The target is a phage head closure protein from Peribacillus, or possibly one domain of it: MNEFPHIVTIEKEGNIPDGVGGEYLGWLTFKEASDALVIPTTEGHKVFMEYDEEINSTMRVIHGEKKLRINDVIDQGGQNEILLVLCEK

The starting binder is a nanobody (VHH) of 120 residues: DVQLVESGGGLVQAGGSLGLSCAASGTISSINQMGWYRQAPGKQREMVATSIGNLLTIYADSAKGRFTISRDNAKNTVYLQMNSLKPEDTAVYYCNYSPIDGTSSRKQYWGQGTQVTVSS

The site on the target combines hydrophobic strand residues, including L37, I39, F48 and I82, with K46 and the largely polar loops around E3, T42 and Q76. The nanobody meets it with all three CDR loops and part of its framework. Numbering runs sequentially along each chain and follows no antibody scheme. Every structure and outcome here is computed, and none has been confirmed by experiment. Each variant is built on and compared with the reference, the best design up to that point.

## Variant 1: I52F

Should I52F be adopted in CDR2, the target is predicted to be held about equally tightly. The isoleucine rests against target L37 and F48, and phenylalanine keeps both while reaching I82. This hydrophobic patch seems to accept an aromatic ring without rewarding it, and I52 stays.

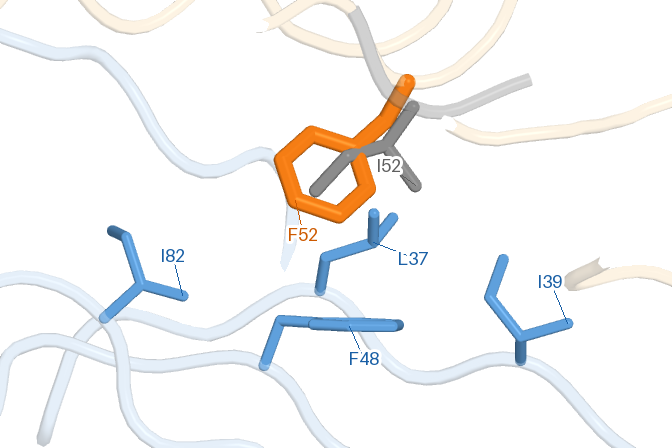
Binder edit I52F beside target L37, I39, F48 and I82, with the old side chain gray, the new one orange and target residues blue. These views use one predicted model apiece and draw its polar contacts as dashes; the text counts only contacts that most of the models share.

## Variant 2: L56W and D101S

In this model, L56W in CDR2 with D101S in CDR3 appears to leave the binder worse at binding the target. In the reference, L56 lies against target E3, F4 and L37, while D101 only grazes T41. The variant cannot be placed reliably, so its contacts are unknown. Tryptophan may be too bulky for the leucine's place, but the two effects cannot be separated. Both edits are dropped.

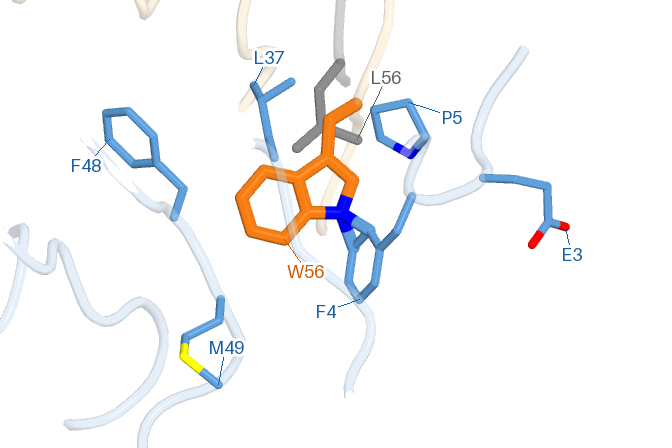
Binder edit L56W with target E3, F4, L37 and F48.

## Variant 3: Q108T

Versus the reference, Q108T in CDR3 is predicted to bind about equally well. The glutamine brushes target Q76 and G77, and the shorter threonine makes no consistent contact. Binder E46 gains target Q79 while binder R106 leaves L86. Position 108 appears peripheral, and the edit is not kept.

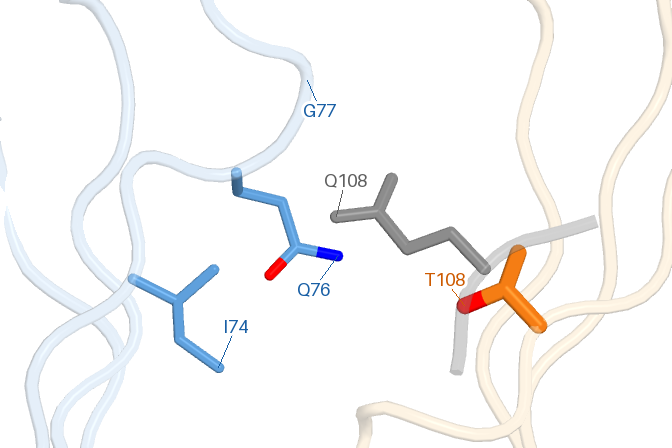
Binder edit Q108T near target I74, Q76 and G77.

## Variant 4: D101T

Should the binder carry D101T in CDR3, its predicted affinity will hold roughly steady. A faint contact with target T41 becomes an equally faint one with I39. The binder repositions, its L55 gaining a backbone hydrogen bond with target E3 as its I52 leaves L37. The charge at 101 seems dispensable, but removing it brings no benefit, so D101 remains.

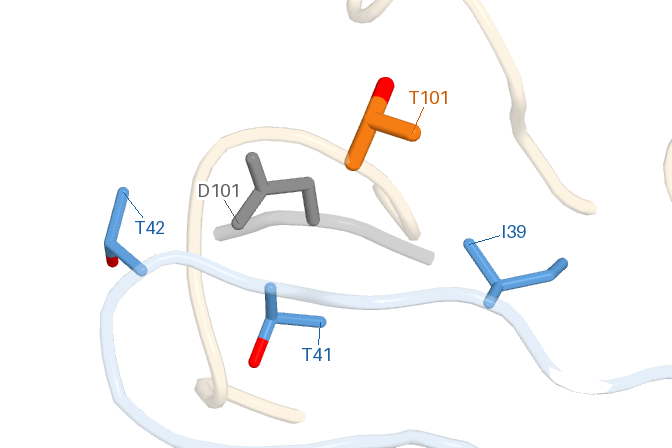
Binder edit D101T near target I39, T41 and T42.

## Variant 5: L55T

With L55T in CDR2, the target is expected to be held about as tightly as before. The leucine touches target L37, and threonine offers less nonpolar surface for such a contact. The variant's placement is too uncertain to show what the new residue does, so this apparent tolerance is tentative. The reference stands.

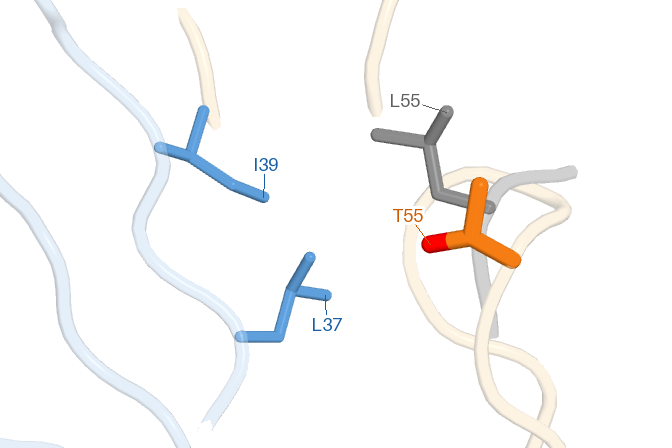
Binder edit L55T near target L37 and I39.

## Variant 6: T57I

In this model, T57I in CDR2 appears to leave the binder no better or worse at binding. The threonine skims target E3, whereas the isoleucine forms a backbone-to-backbone hydrogen bond with target M1. Such a bond needs no particular side chain, and one to a chain terminus may be worth little. T57 is retained.

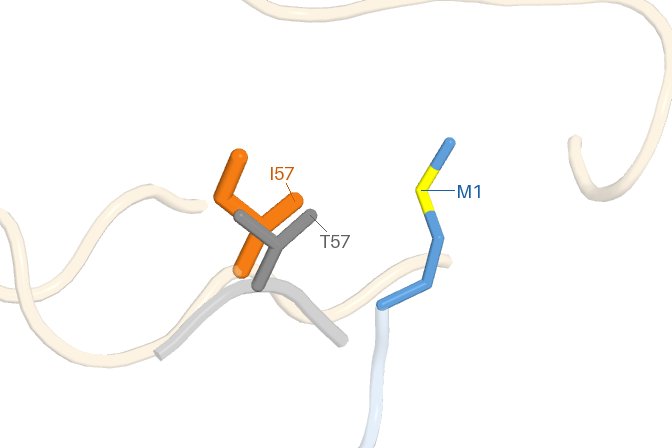
Binder edit T57I beside target M1.

## Variant 7: I31R

Versus the reference, I31R in CDR1 is predicted to bind better. The isoleucine has no lasting contact with the target, but arginine donates a hydrogen bond to the backbone of target P40. Binder Q33 and E46 also gain target F48 and Q79 respectively, while binder L56 loses E3. A long polar side chain plausibly reaches what a short hydrophobic one cannot. This variant becomes the reference.

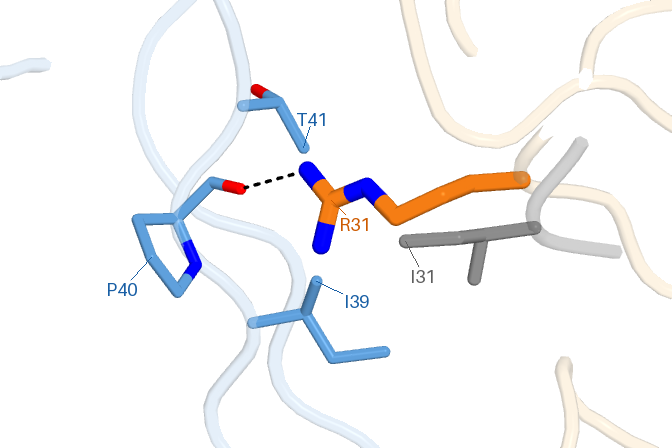
Binder edit I31R with target I39, P40 and T41.

## Variant 8: S98E

Should the binder carry S98E in CDR3, its predicted affinity will rise sharply. The serine only just reaches target K46, and the glutamate has no stable partner at all. The binder settles differently: its M47 meets target G77, and its L55 meets P5 and forms a backbone hydrogen bond with E3. Binder R31 loses its bond to P40, and binder Q33 and Y37 leave F48 and G77 respectively.

These contacts do not explain so large a gain. Longer-range attraction to target K46 or a change in loop shape is possible, but no salt bridge appears. S98E is carried forward.

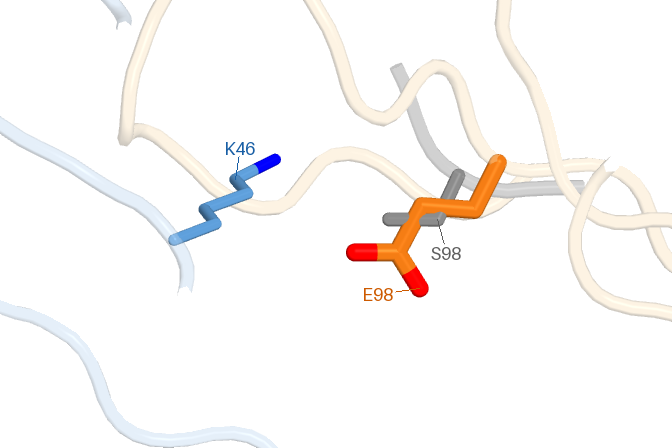
Binder edit S98E near target K46.

## Variant 9: I100L and G102A

Should I100L and G102A be adopted in CDR3, the modelled hold on the target will be about the same. Like isoleucine, leucine sits against target I39 and F48 and hydrogen-bonds to K46 through its backbone, which suggests that either aliphatic shape serves. Alanine gives up glycine's backbone-to-backbone bond with target T42 but keeps another backbone bond to it. Neither edit is taken up from this variant.

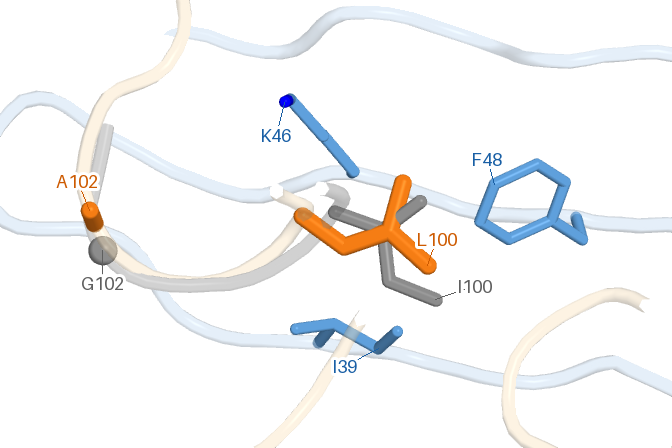
Binder edits I100L and G102A, with target I39, K46 and F48 drawn.

## Variant 10: I58Y and G102Q

In this model, I58Y in CDR2 with G102Q in CDR3 appears to leave the binder far worse at binding. I58 nestles among target Q76, Q79, E81 and I82. Tyrosine keeps the last two and bonds to the E81 backbone, but trades the glutamines for N2 and F4. At binder position 102, backbone bonds to target T42 give way to one with K46.

The binder moves, undoing the M47 and L55 contacts that came with S98E. The larger ring may force this movement, although neither edit is tested alone. Both are discarded.

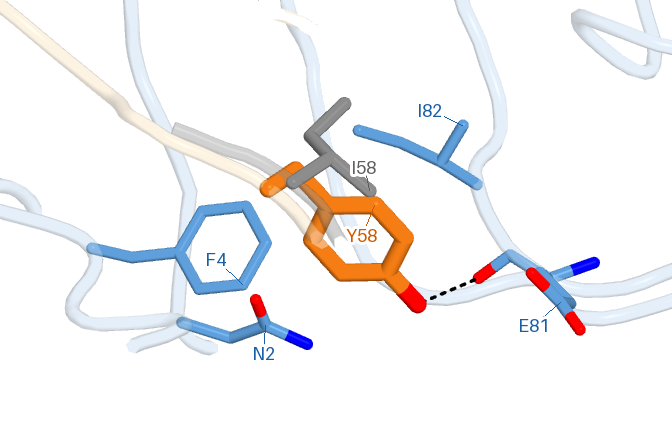
Binder edit I58Y with target N2, F4, E81 and I82, the old binder laid onto the new pose.

## Variant 11: L55V and G102H

Versus the reference, L55V in CDR2 with G102H in CDR3 is predicted to bind about equally well. Valine reduces the leucine's packing against target P5 and L37 to light touches and loses the backbone bond with E3. Histidine preserves glycine's backbone bonds to target T42. Unless the effects cancel, close packing at 55 matters little and 102 has room for a large side chain. The reference is unchanged.

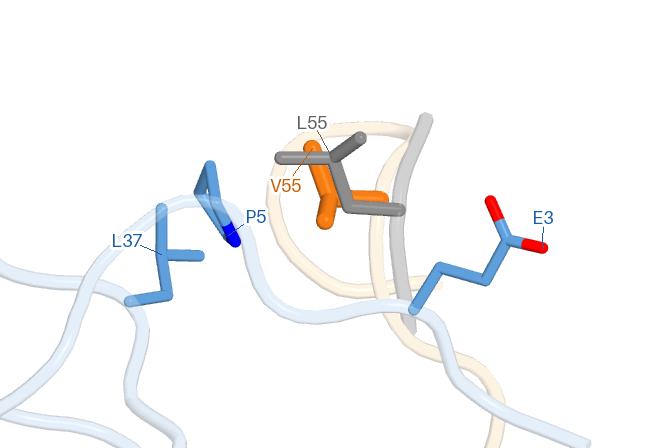
Binder edit L55V near target E3, P5 and L37.

## Variant 12: G53D and G102A

Should the binder carry G53D in CDR2 and G102A in CDR3, its predicted affinity will rise. G53 has no regular contact, while aspartate lies against target L37 and I39. Alanine loses glycine's bonds to target T42 and is left grazing it. Binder I52 and L56 both gain target I82, and binder I100 presses against K46, although hydrogen bonds to target E3 and E43 are lost.

Aspartate is an unusual partner for hydrophobic residues, so its bulk may matter more than its charge. G102A brings no gain alongside I100L, which hints at G53D without isolating it. Both edits enter the reference.

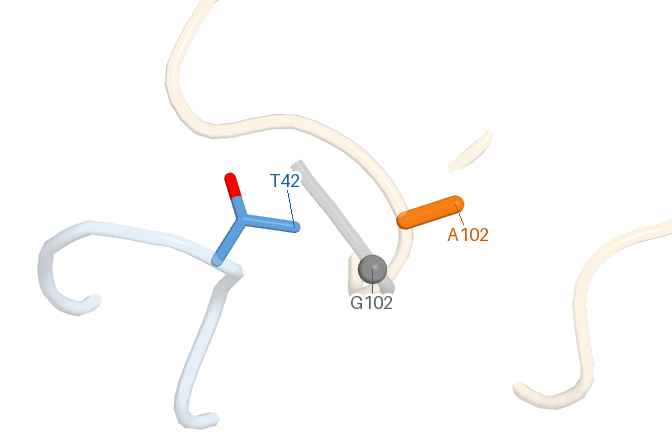
Binder edit G102A beside target T42.

## Variant 13: Q33T

With Q33T in CDR1, the target is expected to be held much more weakly. The glutamine hydrogen-bonds to target Q76, whereas threonine scarcely reaches Q76 or F48. The binder shifts, and its R31 and D53 lose target I39 while its I52 loses I82. Threonine is polar but probably too short to span the gap, and a restored bond from binder R31 to P40 does not compensate. Q33 stays.

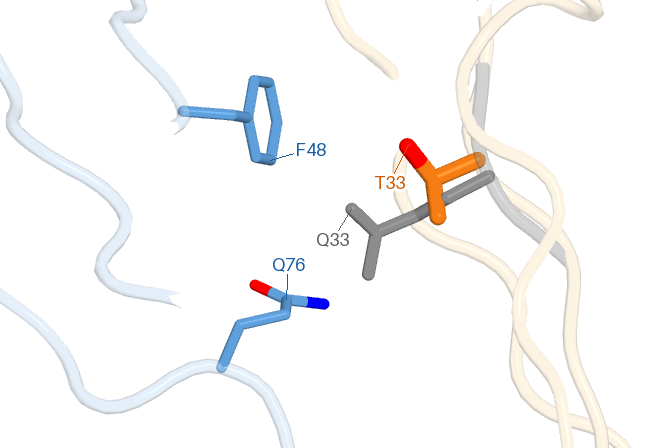
Binder edit Q33T with target F48 and Q76.

## Variant 14: I100P

In this model, I100P in CDR3 appears to leave the binder far worse at binding. Isoleucine fits against target I39, K46 and F48, while proline keeps only the backbone bond to K46. The loss extends to CDR2, where I52 and L56 leave target I82 and D53 leaves I39. Given the earlier tolerance of leucine, the position seems to need a projecting hydrophobic side chain, though proline may also distort the loop. I100 is kept.

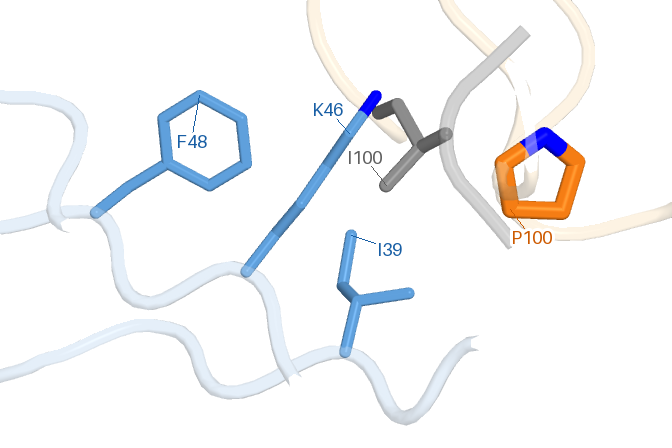
Binder edit I100P with target I39, K46 and F48.

## Variant 15: L55Y and S104E

Versus the reference, L55Y in CDR2 with S104E in CDR3 is predicted to bind worse. Tyrosine keeps the leucine's contact with target L37 and adds P5, while binder I52 loses I82. The serine hydrogen-bonds to target T41 and the backbone of E43. Glutamate replaces these bonds with one to N71 and brings its negative charge close to E43. Repulsion is a likely cause, though the tyrosine may contribute. Neither edit is adopted.

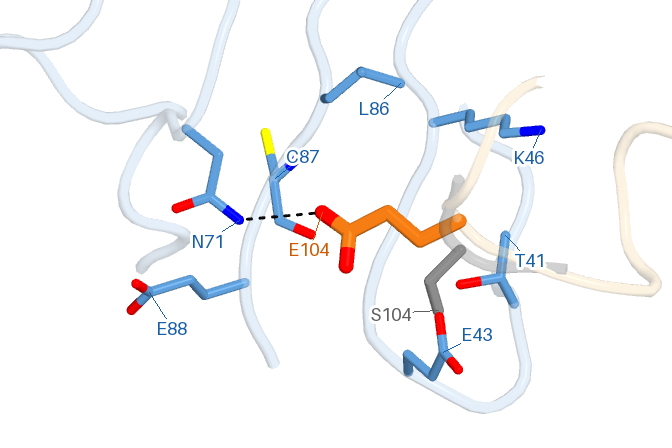
Binder edit S104E among target T41, E43, K46 and N71.

## Variant 16: P99E

Should the binder carry P99E in CDR3, its predicted affinity will fall steeply. Proline makes only slight contact with target K46, and glutamate finds no steady partner, so direct contacts explain little. The binder reorients, with its I52 and L56 losing target I82 and its D53 losing I39. Proline's rigid ring may hold CDR3 in a shape that supports the wider interface. The edit is set aside.

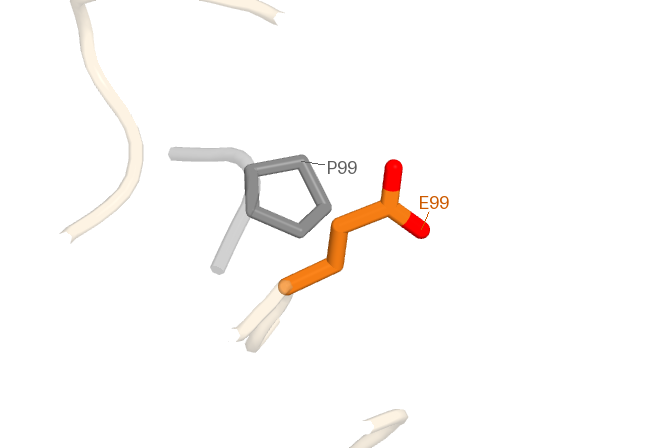
Binder edit P99E, with no target residue close enough to be drawn.

## The design and its target

The best design overall is variant 12, which carries I31R, G53D, S98E and G102A. It has a confidently modelled interface and is predicted to bind far better than the starting nanobody.

Its sequence is: DVQLVESGGGLVQAGGSLGLSCAASGTISSRNQMGWYRQAPGKQREMVATSIDNLLTIYADSAKGRFTISRDNAKNTVYLQMNSLKPEDTAVYYCNYEPIDATSSRKQYWGQGTQVTVSS

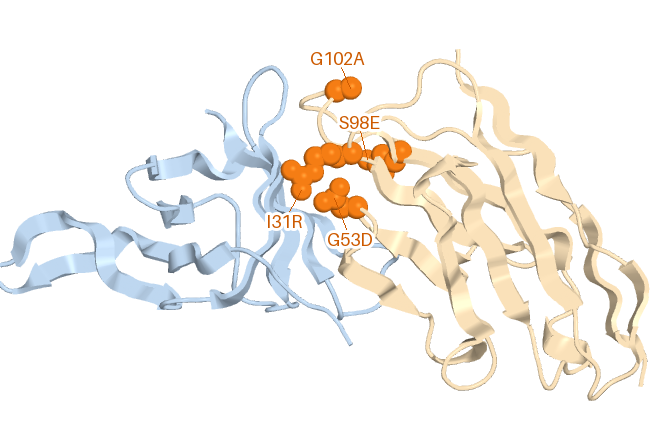
The whole final complex, with the target pale blue, the binder pale orange and side chains that differ from the start as orange spheres.

The predictions favor covering target L37, I39, F48 and I82 with medium-sized hydrophobic side chains at binder positions 52, 56, 58 and 100. Around these, they favor a glutamine at 33 that reaches target Q76, a small hydrogen-bonding residue at 104 beside T41 and E43, and CDR3 backbone bonds to K46. They also favor R31, which ends up against target I39, and the pairing of D53 with A102. E98 and P99 matter greatly despite little direct contact, perhaps through loop shape. Binder positions 57, 101 and 108 tolerate the single edits tried.

The clearest things to avoid are shortening Q33, placing proline at 100 and replacing P99 with glutamate. Large aromatics at binder positions 56 and 58, and a negative charge facing target E43, also look unfavorable, although each is seen only alongside a second edit.